Target: bacterial mannose-6-phosphate isomerase

Target sequence: MTINTELEIGHRPWGRYEVLSVKEGYKVKRIIVVPKGKLSLQLHQYRSEHWVVVAGEAAVTNGEETLILTVNQSTYIPKQTKHRLENTTDHELVIIEVQLGSYLGEDDIVRYEDVYDRIGQNN

Starting minibinder: GEEEEEEEEEALEAAAAAAAAFMEEMRERRRRYYRYLDQNNKNHHHGNNGGKLERVYEELETLEAAEQAAEAIIENVERQRRRRRHG

All structures and binding effects here are computed predictions, so experiments might show something different.

## Variant 1: Val77Thr

Q: The starting design, our first reference, has no reliably placed pose, so its contacts are unknown. What does Val77Thr in binder helix 2 do?

A: It ranks about the same. Trading a methyl for a hydroxyl leaves the pose unsettled, and the reference stays.

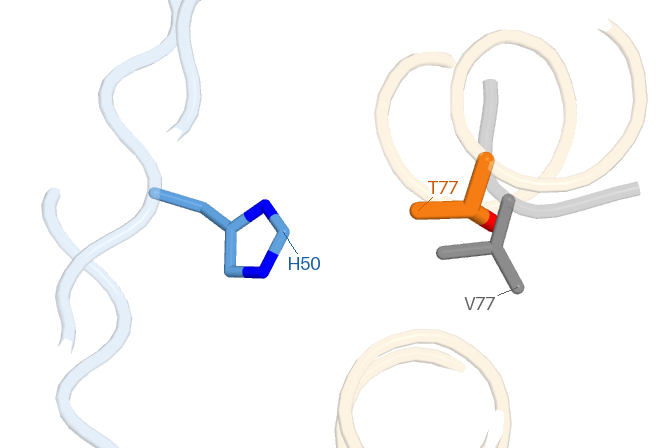
Val77Thr near target His50, with the old side chain gray, the new one orange and target residues blue. These views use one predicted model apiece and draw its polar contacts as dashes; some don't hold up in repeat predictions, and the text doesn't count them.

## Variant 2: Arg35Lys

Q: Binder Arg35, in helix 1, has no assignable partner. How does Arg35Lys fare?

A: The edit is predicted to be tolerated but brings no gain. The positive charge remains, and so does the uncertain placement.

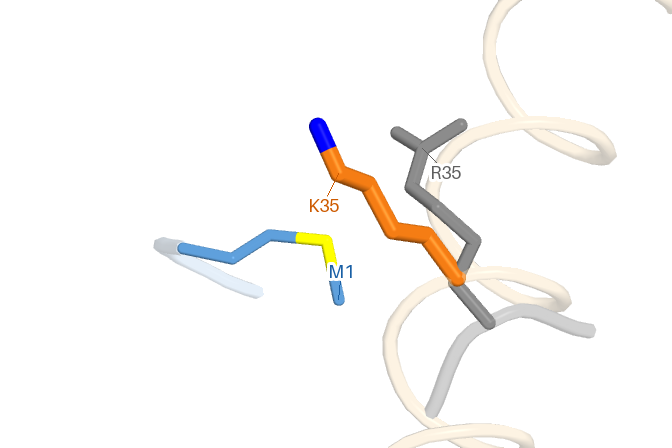
Arg35Lys beside target Met1.

## Variant 3: Ala21Val

Q: Ala21Val enlarges a binder helix 1 residue whose contacts are undetermined. Does it matter?

A: The ranking hardly moves. Two extra methyl groups do not give the binder a defined pose.

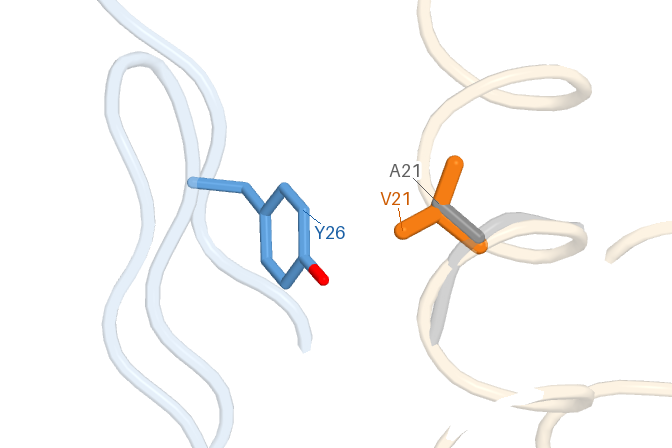
Ala21Val beside target Tyr26.

## Variant 4: Glu25Arg

Q: Binder Glu25, in helix 1, has no established contacts. What follows from reversing its charge with Glu25Arg?

A: This variant is a poorer predicted binder, so glutamate stays. With neither pose dependable, contacts cannot explain the drop.

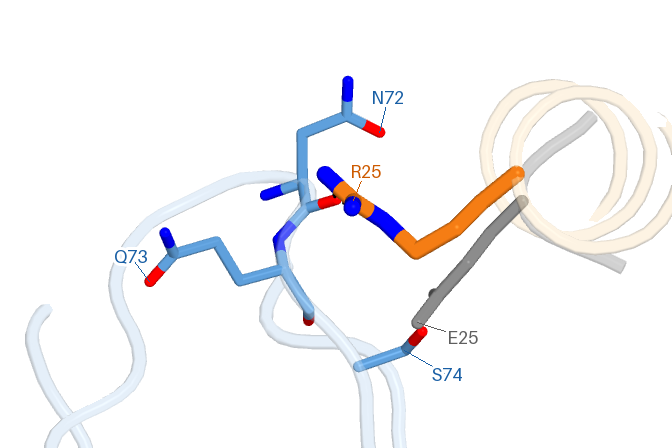
Glu25Arg with target Asn72, Gln73 and Ser74, the old binder overlaid on the new pose.

## Variant 5: Gly50Asp

Q: Gly50Asp adds an acidic side chain to binder helix 2, at a position with no known partner. What is the effect?

A: It is expected neither to help nor to hurt. The binder's placement stays unresolved.

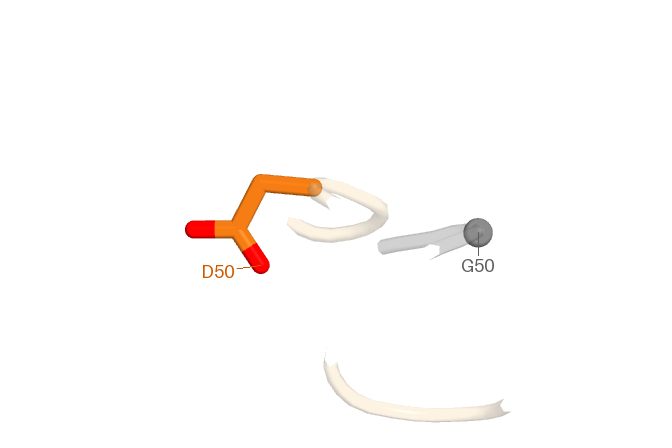
Gly50Asp, the old binder overlaid on the new pose, with no target residue near enough to draw.

## Variant 6: Tyr33Leu

Q: Binder Tyr33, in helix 1, cannot be placed against the target with confidence. How does Tyr33Leu compare?

A: It ranks level with the reference and is not kept. Leucine rests against target Ile3, but this hydrophobic contact brings no evident advantage.

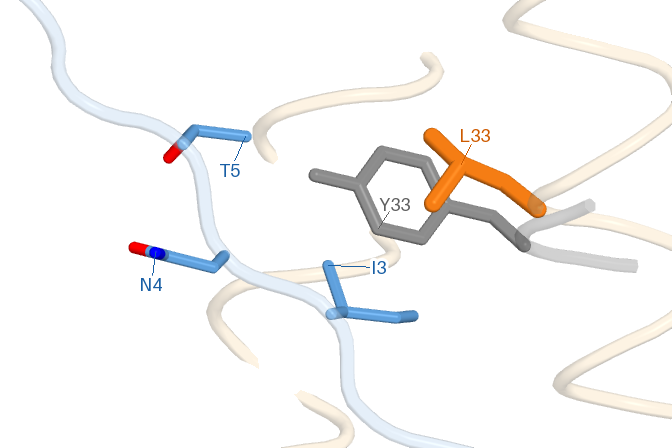
Tyr33Leu with target Ile3, Asn4 and Thr5.

## Variant 7: Arg32Gln

Q: Arg32Gln removes a charge from binder helix 1, again where contacts are unknown. What happens?

A: The modelled interaction is essentially unchanged. No clear pose emerges, and the starting design remains the reference.

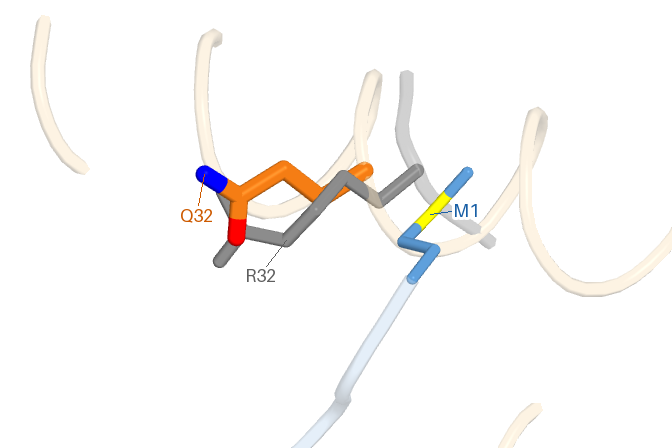
Arg32Gln beside target Met1.

## Variant 8: Met26Phe

Q: Binder Met26, in helix 1, has no defined contacts. What does the aromatic edit Met26Phe do?

A: It is expected to help, and the variant becomes the reference. Phe26 lies against target Leu20, Ser21 and Val28. Its rigid ring probably covers this largely nonpolar strand surface well enough to settle the pose.

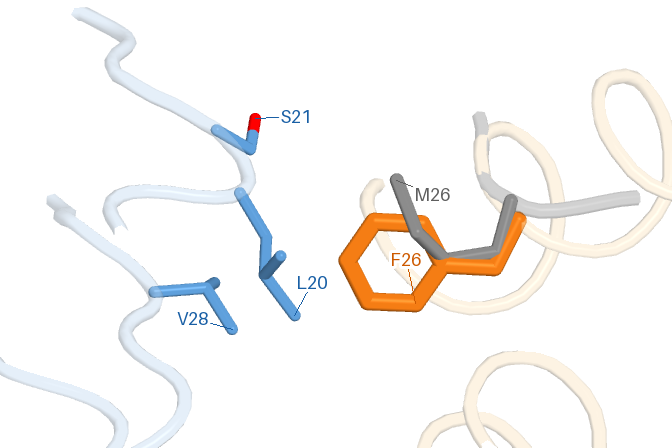
Met26Phe with target Leu20, Ser21 and Val28.

## Variant 9: Phe26Leu

Q: Binder Phe26 touches target Leu20, Ser21 and Val28. How does Phe26Leu fare?

A: It ranks far worse, so Phe26 stays. The pose becomes uncertain again. Since methionine and leucine both fall short, the ring's size and shape seem to matter beyond hydrophobicity alone.

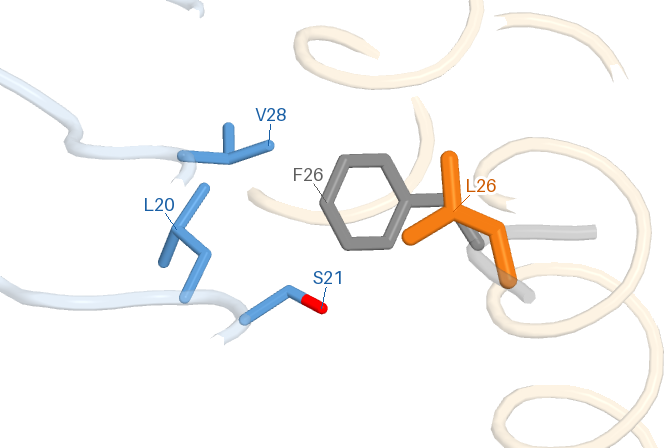
Phe26Leu with target Leu20, Ser21 and Val28.

## Variant 10: Ala72Val

Q: Binder Ala72, in helix 2, only grazes target Ser74. What comes of Ala72Val?

A: The modelled interaction gets much stronger, and the edit joins Phe26 in the reference. Valine meets target Val52 and Asn72, while binder Ile73 also gains contact with target Val52. The branched side chain likely fills a gap between helix and strands.

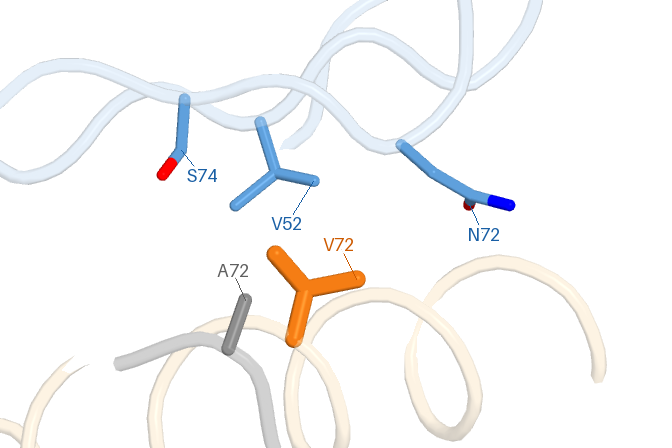
Ala72Val with target Val52, Asn72 and Ser74.

## Variant 11: Ile73Val

Q: Binder Ile73, in helix 2, sits against target His50, Val52 and Val98. What does removing one carbon with Ile73Val do?

A: The result is a much poorer predicted binder, and Ile73 stays. Valine keeps target His50 and Val98 but misses Val52, and binder Val72 loses target Asn72. A new hydrogen bond from binder Glu25 to target Tyr26 apparently cannot offset the looser packing.

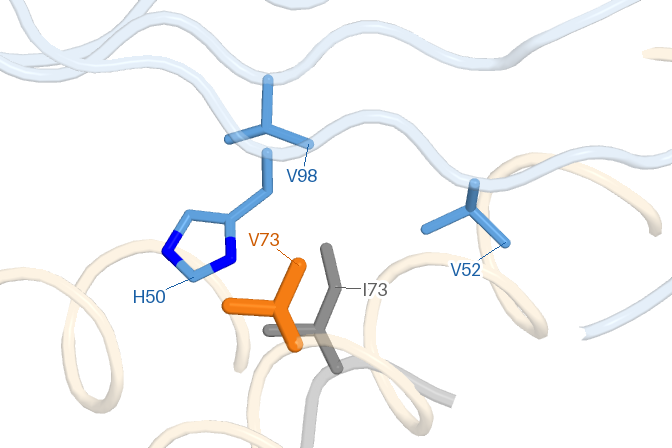
Ile73Val with target His50, Val52 and Val98.

## Variant 12: Glu25Asp

Q: In the current reference, binder Glu25 hydrogen-bonds to target Ser21. How does Glu25Asp, shorter but equally charged, compare?

A: It is predicted to be highly damaging and is dropped. Aspartate only brushes target Ser21 and Lys23, probably lacking the reach for the bond. Arginine also ranks worse in the starting design, suggesting that length alone is not enough.

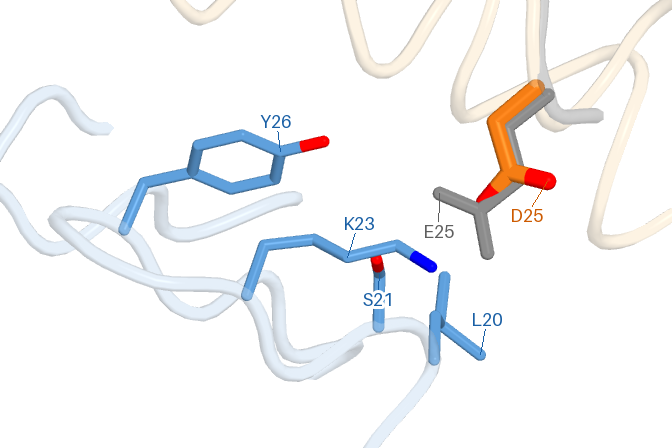
Glu25Asp with target Leu20, Ser21, Lys23 and Tyr26.

## Variant 13: Ala66Phe

Q: Binder Ala66, in helix 2, makes slight contact with target Leu20 and Ile96. What comes of Ala66Phe?

A: The variant ranks far worse, so alanine stays. The ring contacts target Leu20, Val28 and Ile96. Binder Ala18 gains target Leu100, and binder Glu25 and Thr62 hydrogen-bond to target Tyr26 and Arg30, respectively. However, binder Phe26 loses target Leu20, so the two rings may be competing for one patch.

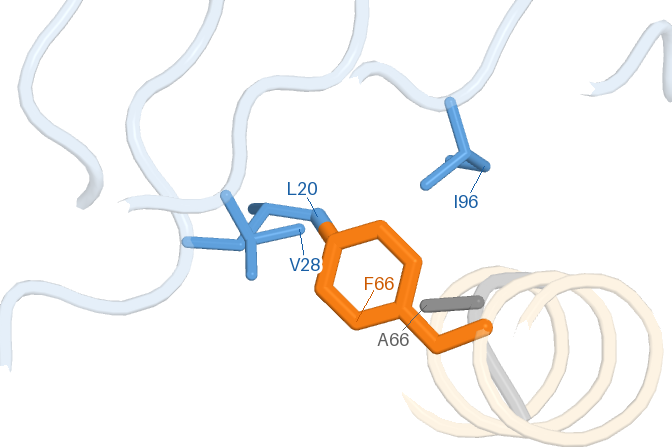
Ala66Phe with target Leu20, Val28 and Ile96.

## Variant 14: Arg29Tyr

Q: Binder Arg29, in helix 1, hydrogen-bonds to the backbone of target Leu20. What does Arg29Tyr do?

A: It is expected to hurt considerably and is not kept. Tyrosine finds no stable target contact. Its stiff ring presumably cannot put a donor where flexible arginine does.

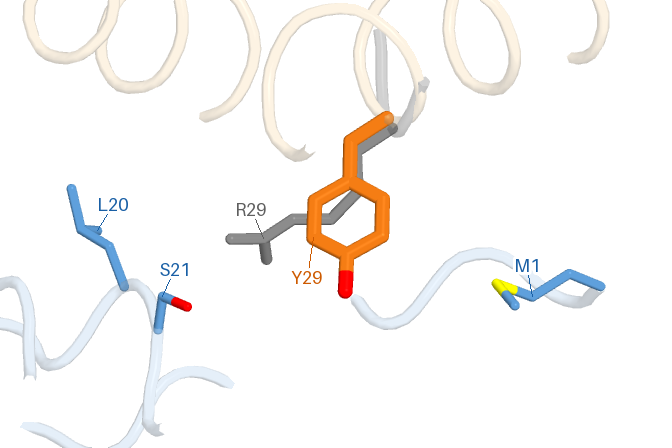
Arg29Tyr with target Met1, Leu20 and Ser21.

## Variant 15: Glu59Leu

Q: Binder Glu59, in helix 2, leans on target Leu7 in the N-terminal loop. What is the effect of Glu59Leu?

A: The edit is predicted to be advantageous and enters the reference. Leucine touches target Thr5 as well as Leu7. Binder Tyr33 gains a hydrogen bond to the backbone of target Asn4, and binder Ala66 settles onto target Ile96. A nonpolar side chain probably suits this loop patch better than a carboxylate.

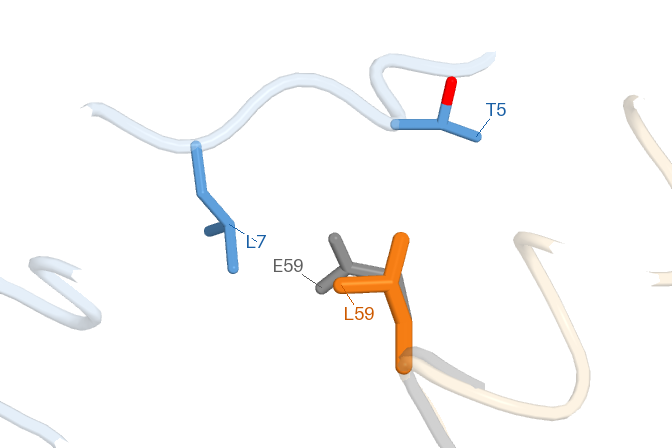
Glu59Leu with target Thr5 and Leu7.

## Variant 16: Ala21Leu

Q: Binder Ala21 now rests on target Tyr26. How does Ala21Leu fare?

A: It ranks about the same, and alanine stays. Leucine touches the same tyrosine, so the extra bulk seems to find nothing new.

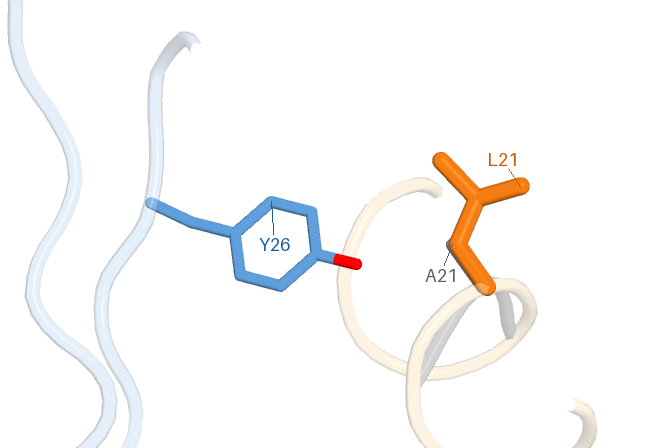
Ala21Leu beside target Tyr26.

## Variant 17: Ala15Ser

Q: Binder Ala15, in helix 1, lies against target His50. What does adding a hydroxyl with Ala15Ser do?

A: The edit is predicted to be tolerated, without displacing the reference. Serine hydrogen-bonds to target His50, perhaps gaining only enough to repay the cost of shedding water.

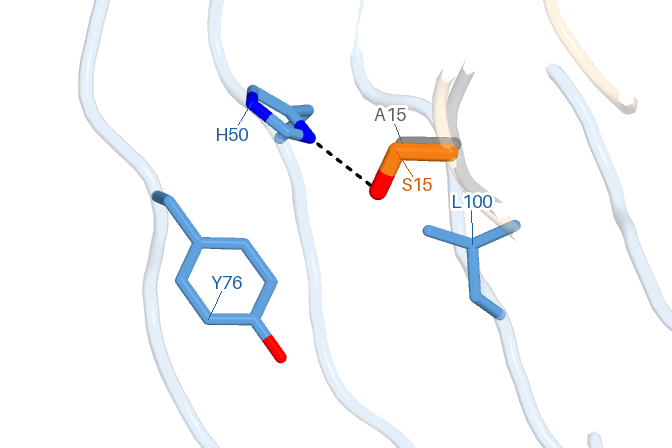
Ala15Ser with target His50, Tyr76 and Leu100.

## What the target wants

The best design is variant 15, which carries Met26Phe, Ala72Val and Glu59Leu. It ranks far better than the start and has a confidently predicted interface.

Final sequence: GEEEEEEEEEALEAAAAAAAAFMEEFRERRRRYYRYLDQNNKNHHHGNNGGKLERVYELLETLEAAEQAAEVIIENVERQRRRRRHG

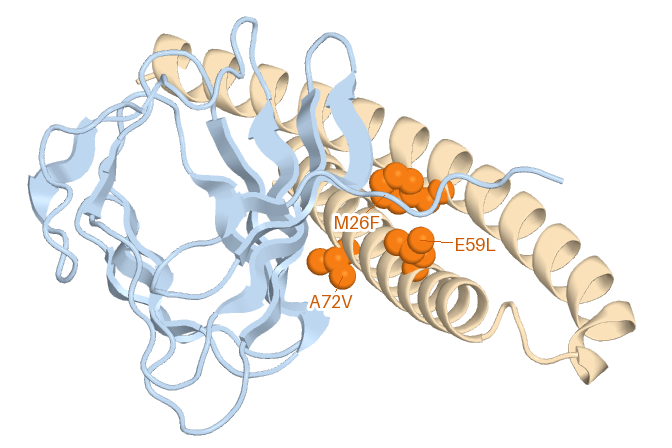
The final complex, with the target pale blue, the binder pale orange and side chains that differ from the start as orange spheres.

The predictions favor two helices laying well-fitted hydrophobic side chains across the target's strands. Binder position 26 prefers phenylalanine over target Leu20, Ser21 and Val28, while binder Val72 and Ile73 supply branched side chains around target Val52. Leucine at binder position 59 suits target Thr5 and Leu7 in the loop. Long polar side chains appear important too: binder Glu25 reaches target Ser21, and binder Arg29 reaches the backbone of target Leu20.

Binder positions 15 and 21 accept the edits tried, without predicted gain. The predictions disfavor shortening binder Ile73 or Glu25, replacing its Phe26 with leucine or its Arg29 with tyrosine, and putting a bulky ring at its position 66, even though that ring adds contacts.